Scientist: The target is a rhodanese domain-containing protein from Bdellovibrionota.

Target sequence: MEIVPSKVAGWIEQNKEFNFLDVRRDDEREKSTLGGFHIPLHELEARYQELPRDKKPLIIYCHHGVRSLYATQFLKYHGYDALSLAGGIDLWSQEIDPSIPRY

Starting nanobody, numbered sequentially: EVQLVESGGGLVQPGGSLRLSCAASGSISGFDIMAWYRQAPGKGRELVAGIWKLGTAFYADSVKGRFTISRDNAKNTLYLQMNSLRPEDTAVYYCAFININESRDSLTDYWGQGTLVTVSS

Co-folded model of the target and the binder:
């Protein structure tokens, strides 16, 4: 299940509480970020329990939205209110916040 | 590079059981996800069950409690135990082995040719 950048941007404008999860590699996080928790996808199965069980929506992102779909499926199976950011940070940079570096 | 061969399909009555096997030509321990899919006539291919690299299994809602996915890394084989079979489980069942290419935000997948399961009186 996916959520489009404009909807998440609306949540930010409304001060709605949610968490971001970045499933990209460490080097990608250094180039560009939307913030939030960071667990690279290949570590998620071992580390997902570090994520809070606070019942807030968990918006998972990667570069283009492919890796984050797998992370979303995994986290939904474990009871998280997980959604994948459609188009990833790259689409966010294009549609919402051009100050976010693209790579 | 890895070849997958499914077996164990056949004709079974409602309420019956089958065990599917997916034999790989090489090591399965390096794959990120190993899964079973099925395709009924006139429908798209759908996920049935999967297992992540460290052993976390997941299931489609329609099969939870009836199907069990498992693997044997020493035999390079993925299994699907199917119990309490229903006519709507009738499909060609495929195994798939998937690596996630994190550098390209993409996937490499390998598929078997399928094994037919028919649940009918």
């Amino acid at each position: 299940m996916e959520i489009v950048p404009s909807k998440v941007a609306g949540w930010i404008e409304q001060n709605k509480e949610f968490n971001f999860l970045d499933v990209r590699r460490d080097d990608e996080r250094e180039k560009s970020t939307l913030g939030g928790f960071h667990i690279p996808l290949h570590e998620l199965e071992a580390r997902y329990q570090e994520l809070p069980r606070d019942k807030k929506p968990l918006i998972i992102y990667c570069h283009h939205g492919v890796r984050s779909l797998y992370a979303t499926q995994f986290l939904k199976y474990h009871g998280y209110d997980a959604l994948s950011l459609a188009g990833g940070i790259d689409l966010w940079s294009q549609e919402i916040d051009p100050s976010i570096p693209r790579y | 590079e890895v070849q997958l061969v499914e077996s164990g399909g056949g004709l079974v009555q409602p309420g019956g059981s089958l065990r599917l096997s997916c034999a790989a030509s090489g090591s399965i321990s390096g794959f990120d996800i190993m899964a079973w899919y099925r395709q009924a006539p006139g429908k798209g291919r759908e996920l049935v069950a999967g297992i992540w690299k460290l052993g976390t299994a997941f299931y489609a809602d329609s099969v939870k409690g009836r199907f069990t996915i498992s693997r044997d890394n020493a035999k390079n084989t993925l299994y699907l135990q199917m119990n309490s079979l229903r006519p709507e489980d009738t499909a060609v069942y495929y195994c798939a082995f998937i690596n996630i290419n994190e550098s390209r935000d993409s996937l490499t997948d390998y598929w078997g040719q399928g094994t037919l399961v028919t649940v009918s009186s």

Colleague: The structures and effects here all come from computational prediction, with no binding measured.

Scientist: The first design puts D105L in the nanobody's CDR3. What does the aspartate touch, and what follows?

Colleague: The starting nanobody has no reliable pose, so no contact can be assigned. Swapping the charge for leucine makes no predicted difference, and the placement stays uncertain.

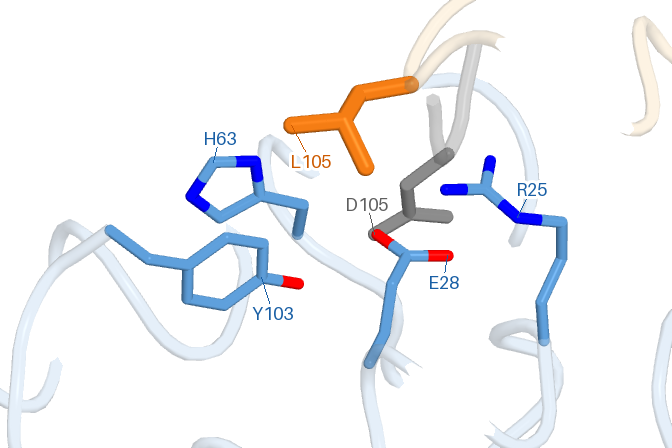
D105L near target R25, E28, H63 and Y103, with the old binder overlaid on the new pose, the old side chain gray, the new orange and target residues blue. Dashes in these pictures mark polar contacts in a single prediction; only those that persist from model to model count as bonds in the text.

Scientist: What about L54K in CDR2 with E102D in CDR3?

Colleague: Neither original residue has a known partner yet. The prediction stays level, still without a settled pose, so this says little about either position.

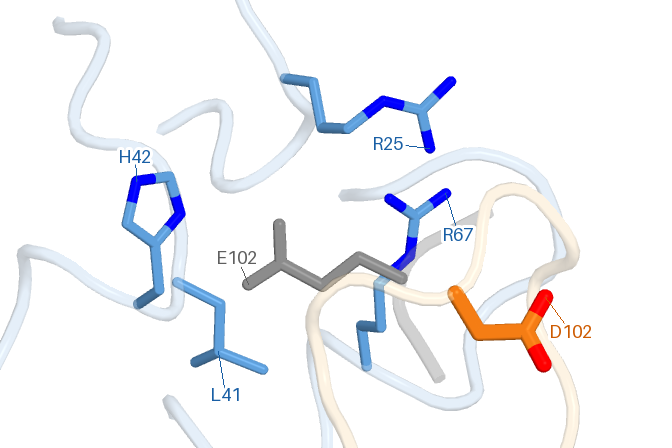
E102D with target R25, L41, H42 and R67.

Scientist: And S106V, in CDR3?

Colleague: The serine's contacts are likewise unknown. Valine brings no predicted change or credible placement, and the starting sequence remains the working design.

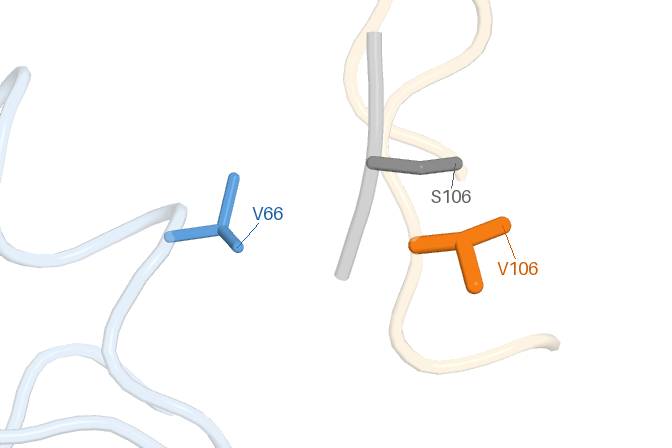
S106V with target V66.

Scientist: How does its neighbor L107A fare?

Colleague: The leucine has no assignable contacts either. This is a predicted gain and becomes the working design. A pose emerges, with A107 against target Y70. Perhaps the smaller side chain lets CDR3 settle beside that ring.

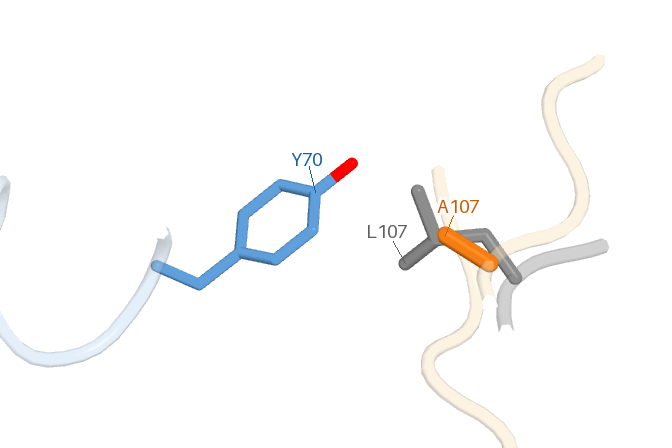
L107A with target Y70.

Scientist: Next come S103R and D109E, both in CDR3.

Colleague: S103 only grazes target R25, and D109 has no consistent partner. Together the mutations give a large predicted gain, and both are carried forward. E109 hydrogen-bonds to target Y70, plausibly thanks to its longer reach, and framework L47 now rests against target Q73. R103 sits near the target's R25, an unpromising pairing of positive charges. Neither mutation can be credited alone.

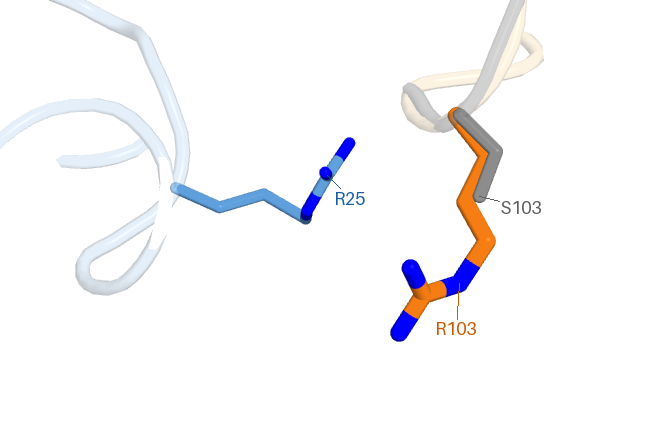
S103R with target R25.

Scientist: What does T56M do in CDR2?

Colleague: The threonine hydrogen-bonds to target E45 through both backbone and side chain, and lies against E45 and F74. Methionine comes out as a predicted loss. It keeps the backbone bond and adds contact with target Y48 and H78, but lacks the hydroxyl. That bond to the carboxylate seems worth more than the extra packing.

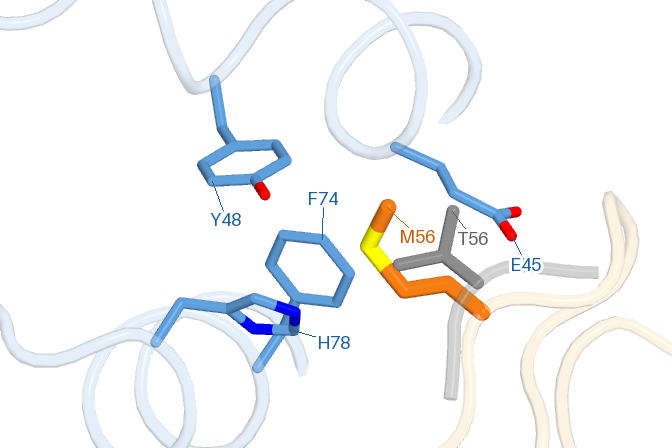
T56M with target E45, Y48, F74 and H78.

Scientist: And I100V, in CDR3?

Colleague: The isoleucine nestles against target L41 and Y70. With valine the prediction holds steady. It reaches both partners, so the extra carbon appears dispensable, though the working design keeps isoleucine.

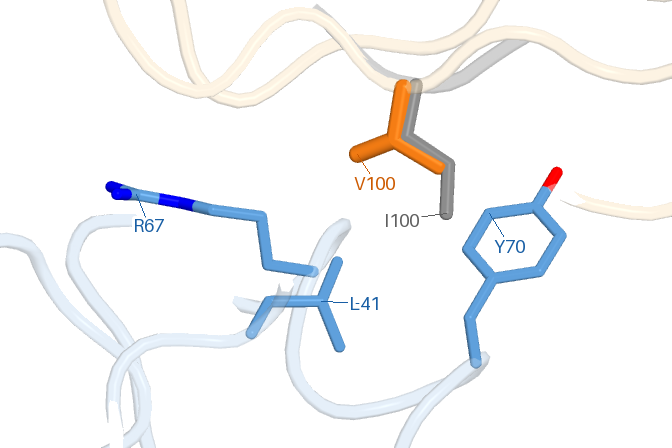
I100V with target L41, R67 and Y70.

Scientist: Back at position 106, what happens with S106R?

Colleague: The serine just brushes target V66. A loss is predicted. Arginine hardly touches V66 either, while the nanobody's D105 loses a hydrogen bond to the backbone of target H63. The long, charged side chain may disturb the loop. The earlier valine, tried without a settled pose, offers no fair comparison.

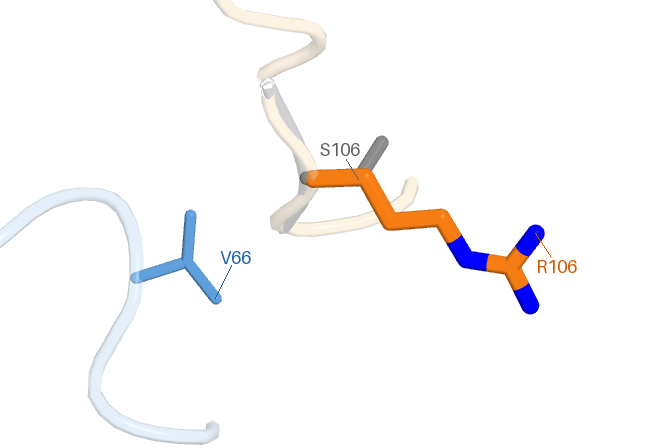
S106R with target V66.

Scientist: How about D32M in CDR1 with K53F in CDR2?

Colleague: D32 hydrogen-bonds to target H42, and K53 bonds through its backbone to target E45. The pair leaves the prediction essentially unchanged and is not kept. M32 finds no steady partner, while F53 preserves the backbone bond. The bond from D32 looks expendable, unless the two mutations offset each other.

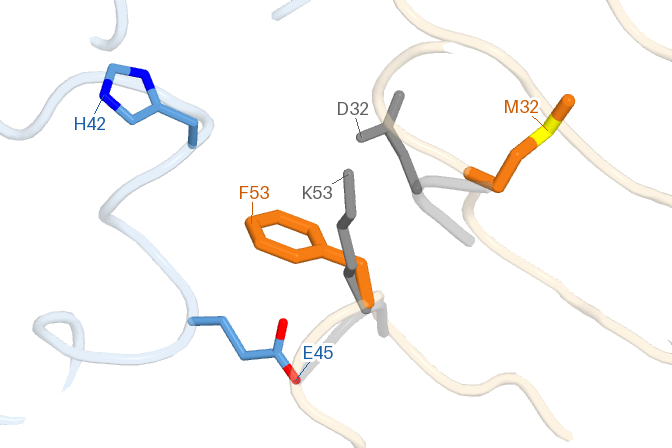
K53F and D32M with target H42 and E45.

Scientist: What comes of L54I, in CDR2?

Colleague: The leucine lies against target E45 and hydrogen-bonds to it through the backbone. Here the predicted loss is large, and the pose is no longer reliable. Isoleucine branches right beside the backbone, which could distort the turn holding E45, though no contacts remain to confirm that.

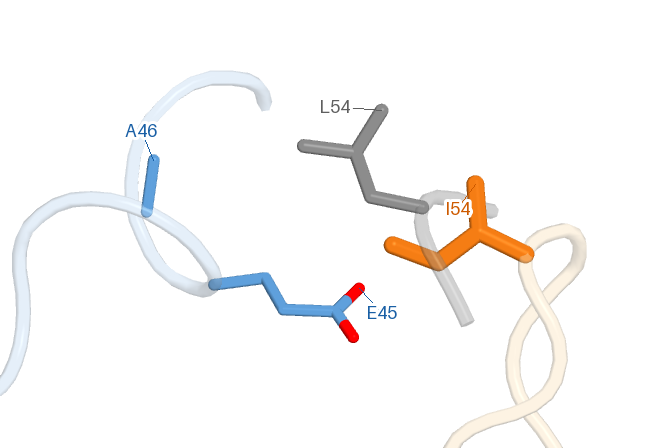
L54I with target E45 and A46.

Scientist: And G55K, next door?

Colleague: The glycine also makes a backbone hydrogen bond to target E45. Lysine brings a predicted loss. The bond survives, so the contacts don't explain it. Possibly this turn needs a backbone shape that glycine adopts most easily.

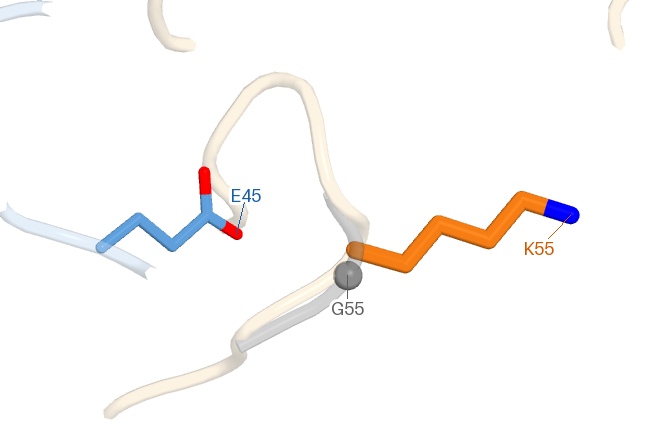
G55K with target E45.

Scientist: What about R103K in CDR3?

Colleague: The arginine sits close to the similarly charged target R25. Lysine is predicted to do about as well. It makes only glancing contact with R25, and the nanobody's E102 loses a hydrogen bond to the backbone of target H42. Those shifts may be minor or may cancel. Arginine stays.

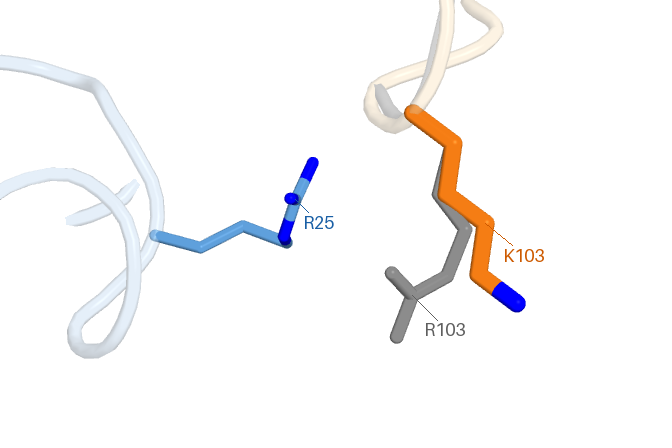
R103K with target R25.

Scientist: And K53R in CDR2?

Colleague: The lysine's contact is its backbone bond to target E45. The prediction barely moves, so lysine stays. Arginine retains the bond, as phenylalanine did, suggesting that the backbone does the work here.

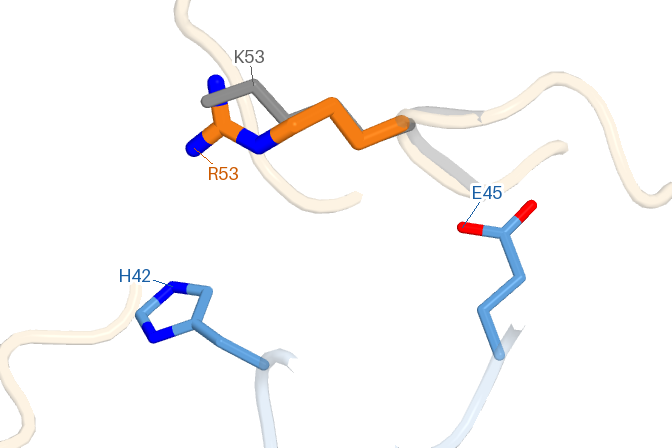
K53R with target H42 and E45.

Scientist: How does F58Y turn out, also in CDR2?

Colleague: The phenylalanine rests on target Q73, Y77 and H78. Tyrosine yields a predicted gain and joins the working design. It keeps those contacts, hydrogen-bonds to Q73 and also meets target F74, while the nanobody's W52 picks up target A71. The added hydroxyl probably anchors the ring and helps seat the loop against this helix.

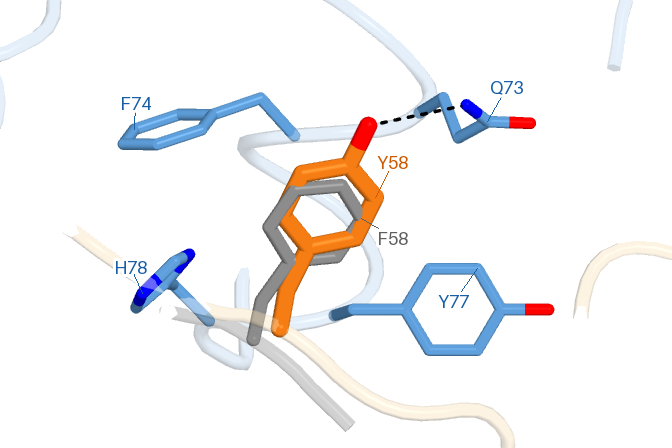
F58Y with target Q73, F74, Y77 and H78.

Scientist: What does R103V do in CDR3?

Colleague: The arginine now lies against target R25, with their charges still close. No real change is predicted, and valine is not adopted. It scarcely reaches R25, so lost packing may balance relieved repulsion. With arginine, lysine and valine all comparable, this position seems not to need a positive charge.

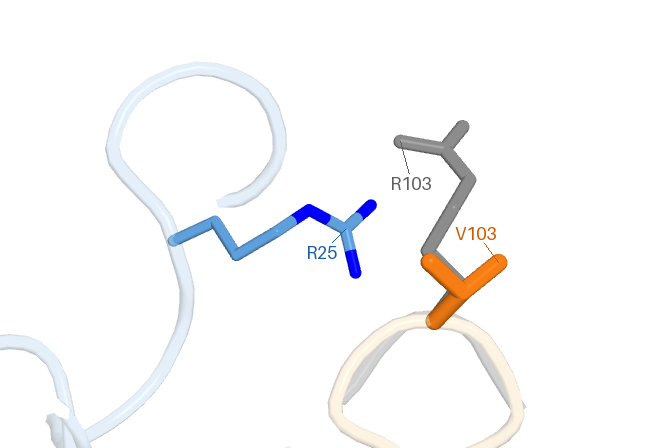
R103V with target R25.

Scientist: And W52F together with Y58F, in CDR2?

Colleague: W52 spans target L41, L44, E45, Y70, A71 and F74. Y58 bonds to Q73 and contacts Q73, F74, Y77 and H78. The combination produces a large predicted loss. F52 retains only E45 and F74, F58 only Y77, and the nanobody's K53 loses its backbone bond to E45. Phenylalanine at 58 made more contacts when tryptophan was present, so the smaller ring at 52 probably adds to the cost of removing the hydroxyl.

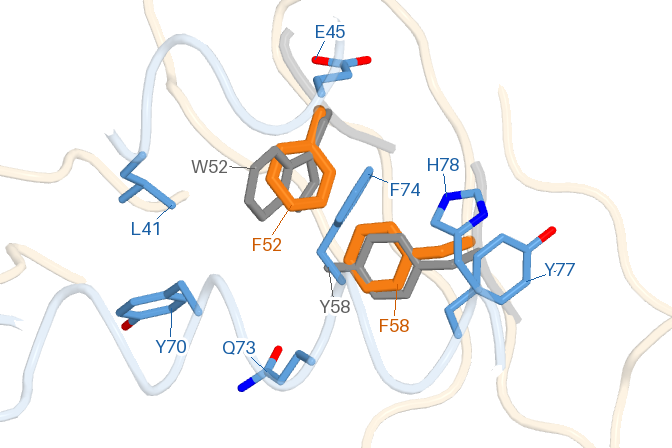
W52F and Y58F with target L41, E45, Y70, Q73, F74, Y77 and H78.

Scientist: Which design is best overall?

Colleague: The one carrying F58Y, S103R, L107A and D109E. It shows a large predicted gain over the start, with a confidently modelled interface.

Final sequence: EVQLVESGGGLVQPGGSLRLSCAASGSISGFDIMAWYRQAPGKGRELVAGIWKLGTAYYADSVKGRFTISRDNAKNTLYLQMNSLRPEDTAVYYCAFININERRDSATEYWGQGTLVTVSS

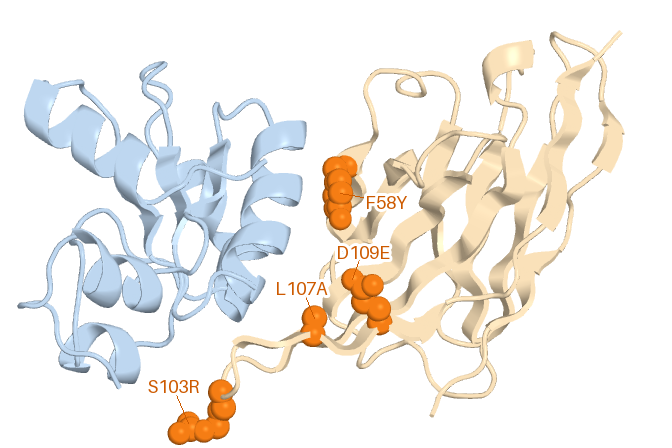
The final complex, with the target pale blue, the binder pale orange and side chains that differ from the start as orange spheres.

Scientist: So what does this target want from a binder?

Colleague: The predictions favor a CDR2 turn whose backbone, from 53 to 56, hydrogen-bonds to target E45, with leucine at 54, glycine at 55 and threonine's hydroxyl at 56. Beside it they favor a broad tryptophan at 52, bridging the target's helices, and tyrosine at 58, bonding to target Q73.

Target Y70 gathers the nanobody's I33, I98, I100 and small A107, plus a hydrogen bond from E109. Two more acidic residues hold the rest of CDR3 in the model. E102 bonds to target R25, H42 and R67, while D105 forms a salt bridge with R67 and bonds to the backbone of the target's H63 to G65 loop. Neither was varied once a pose existed.

Binder positions 53 and 103 look tolerant, and 100 accepts valine. The predictions argue against isoleucine at 54, lysine at 55, methionine at 56, arginine at 106, leucine at 107, and reducing both 52 and 58 to phenylalanine.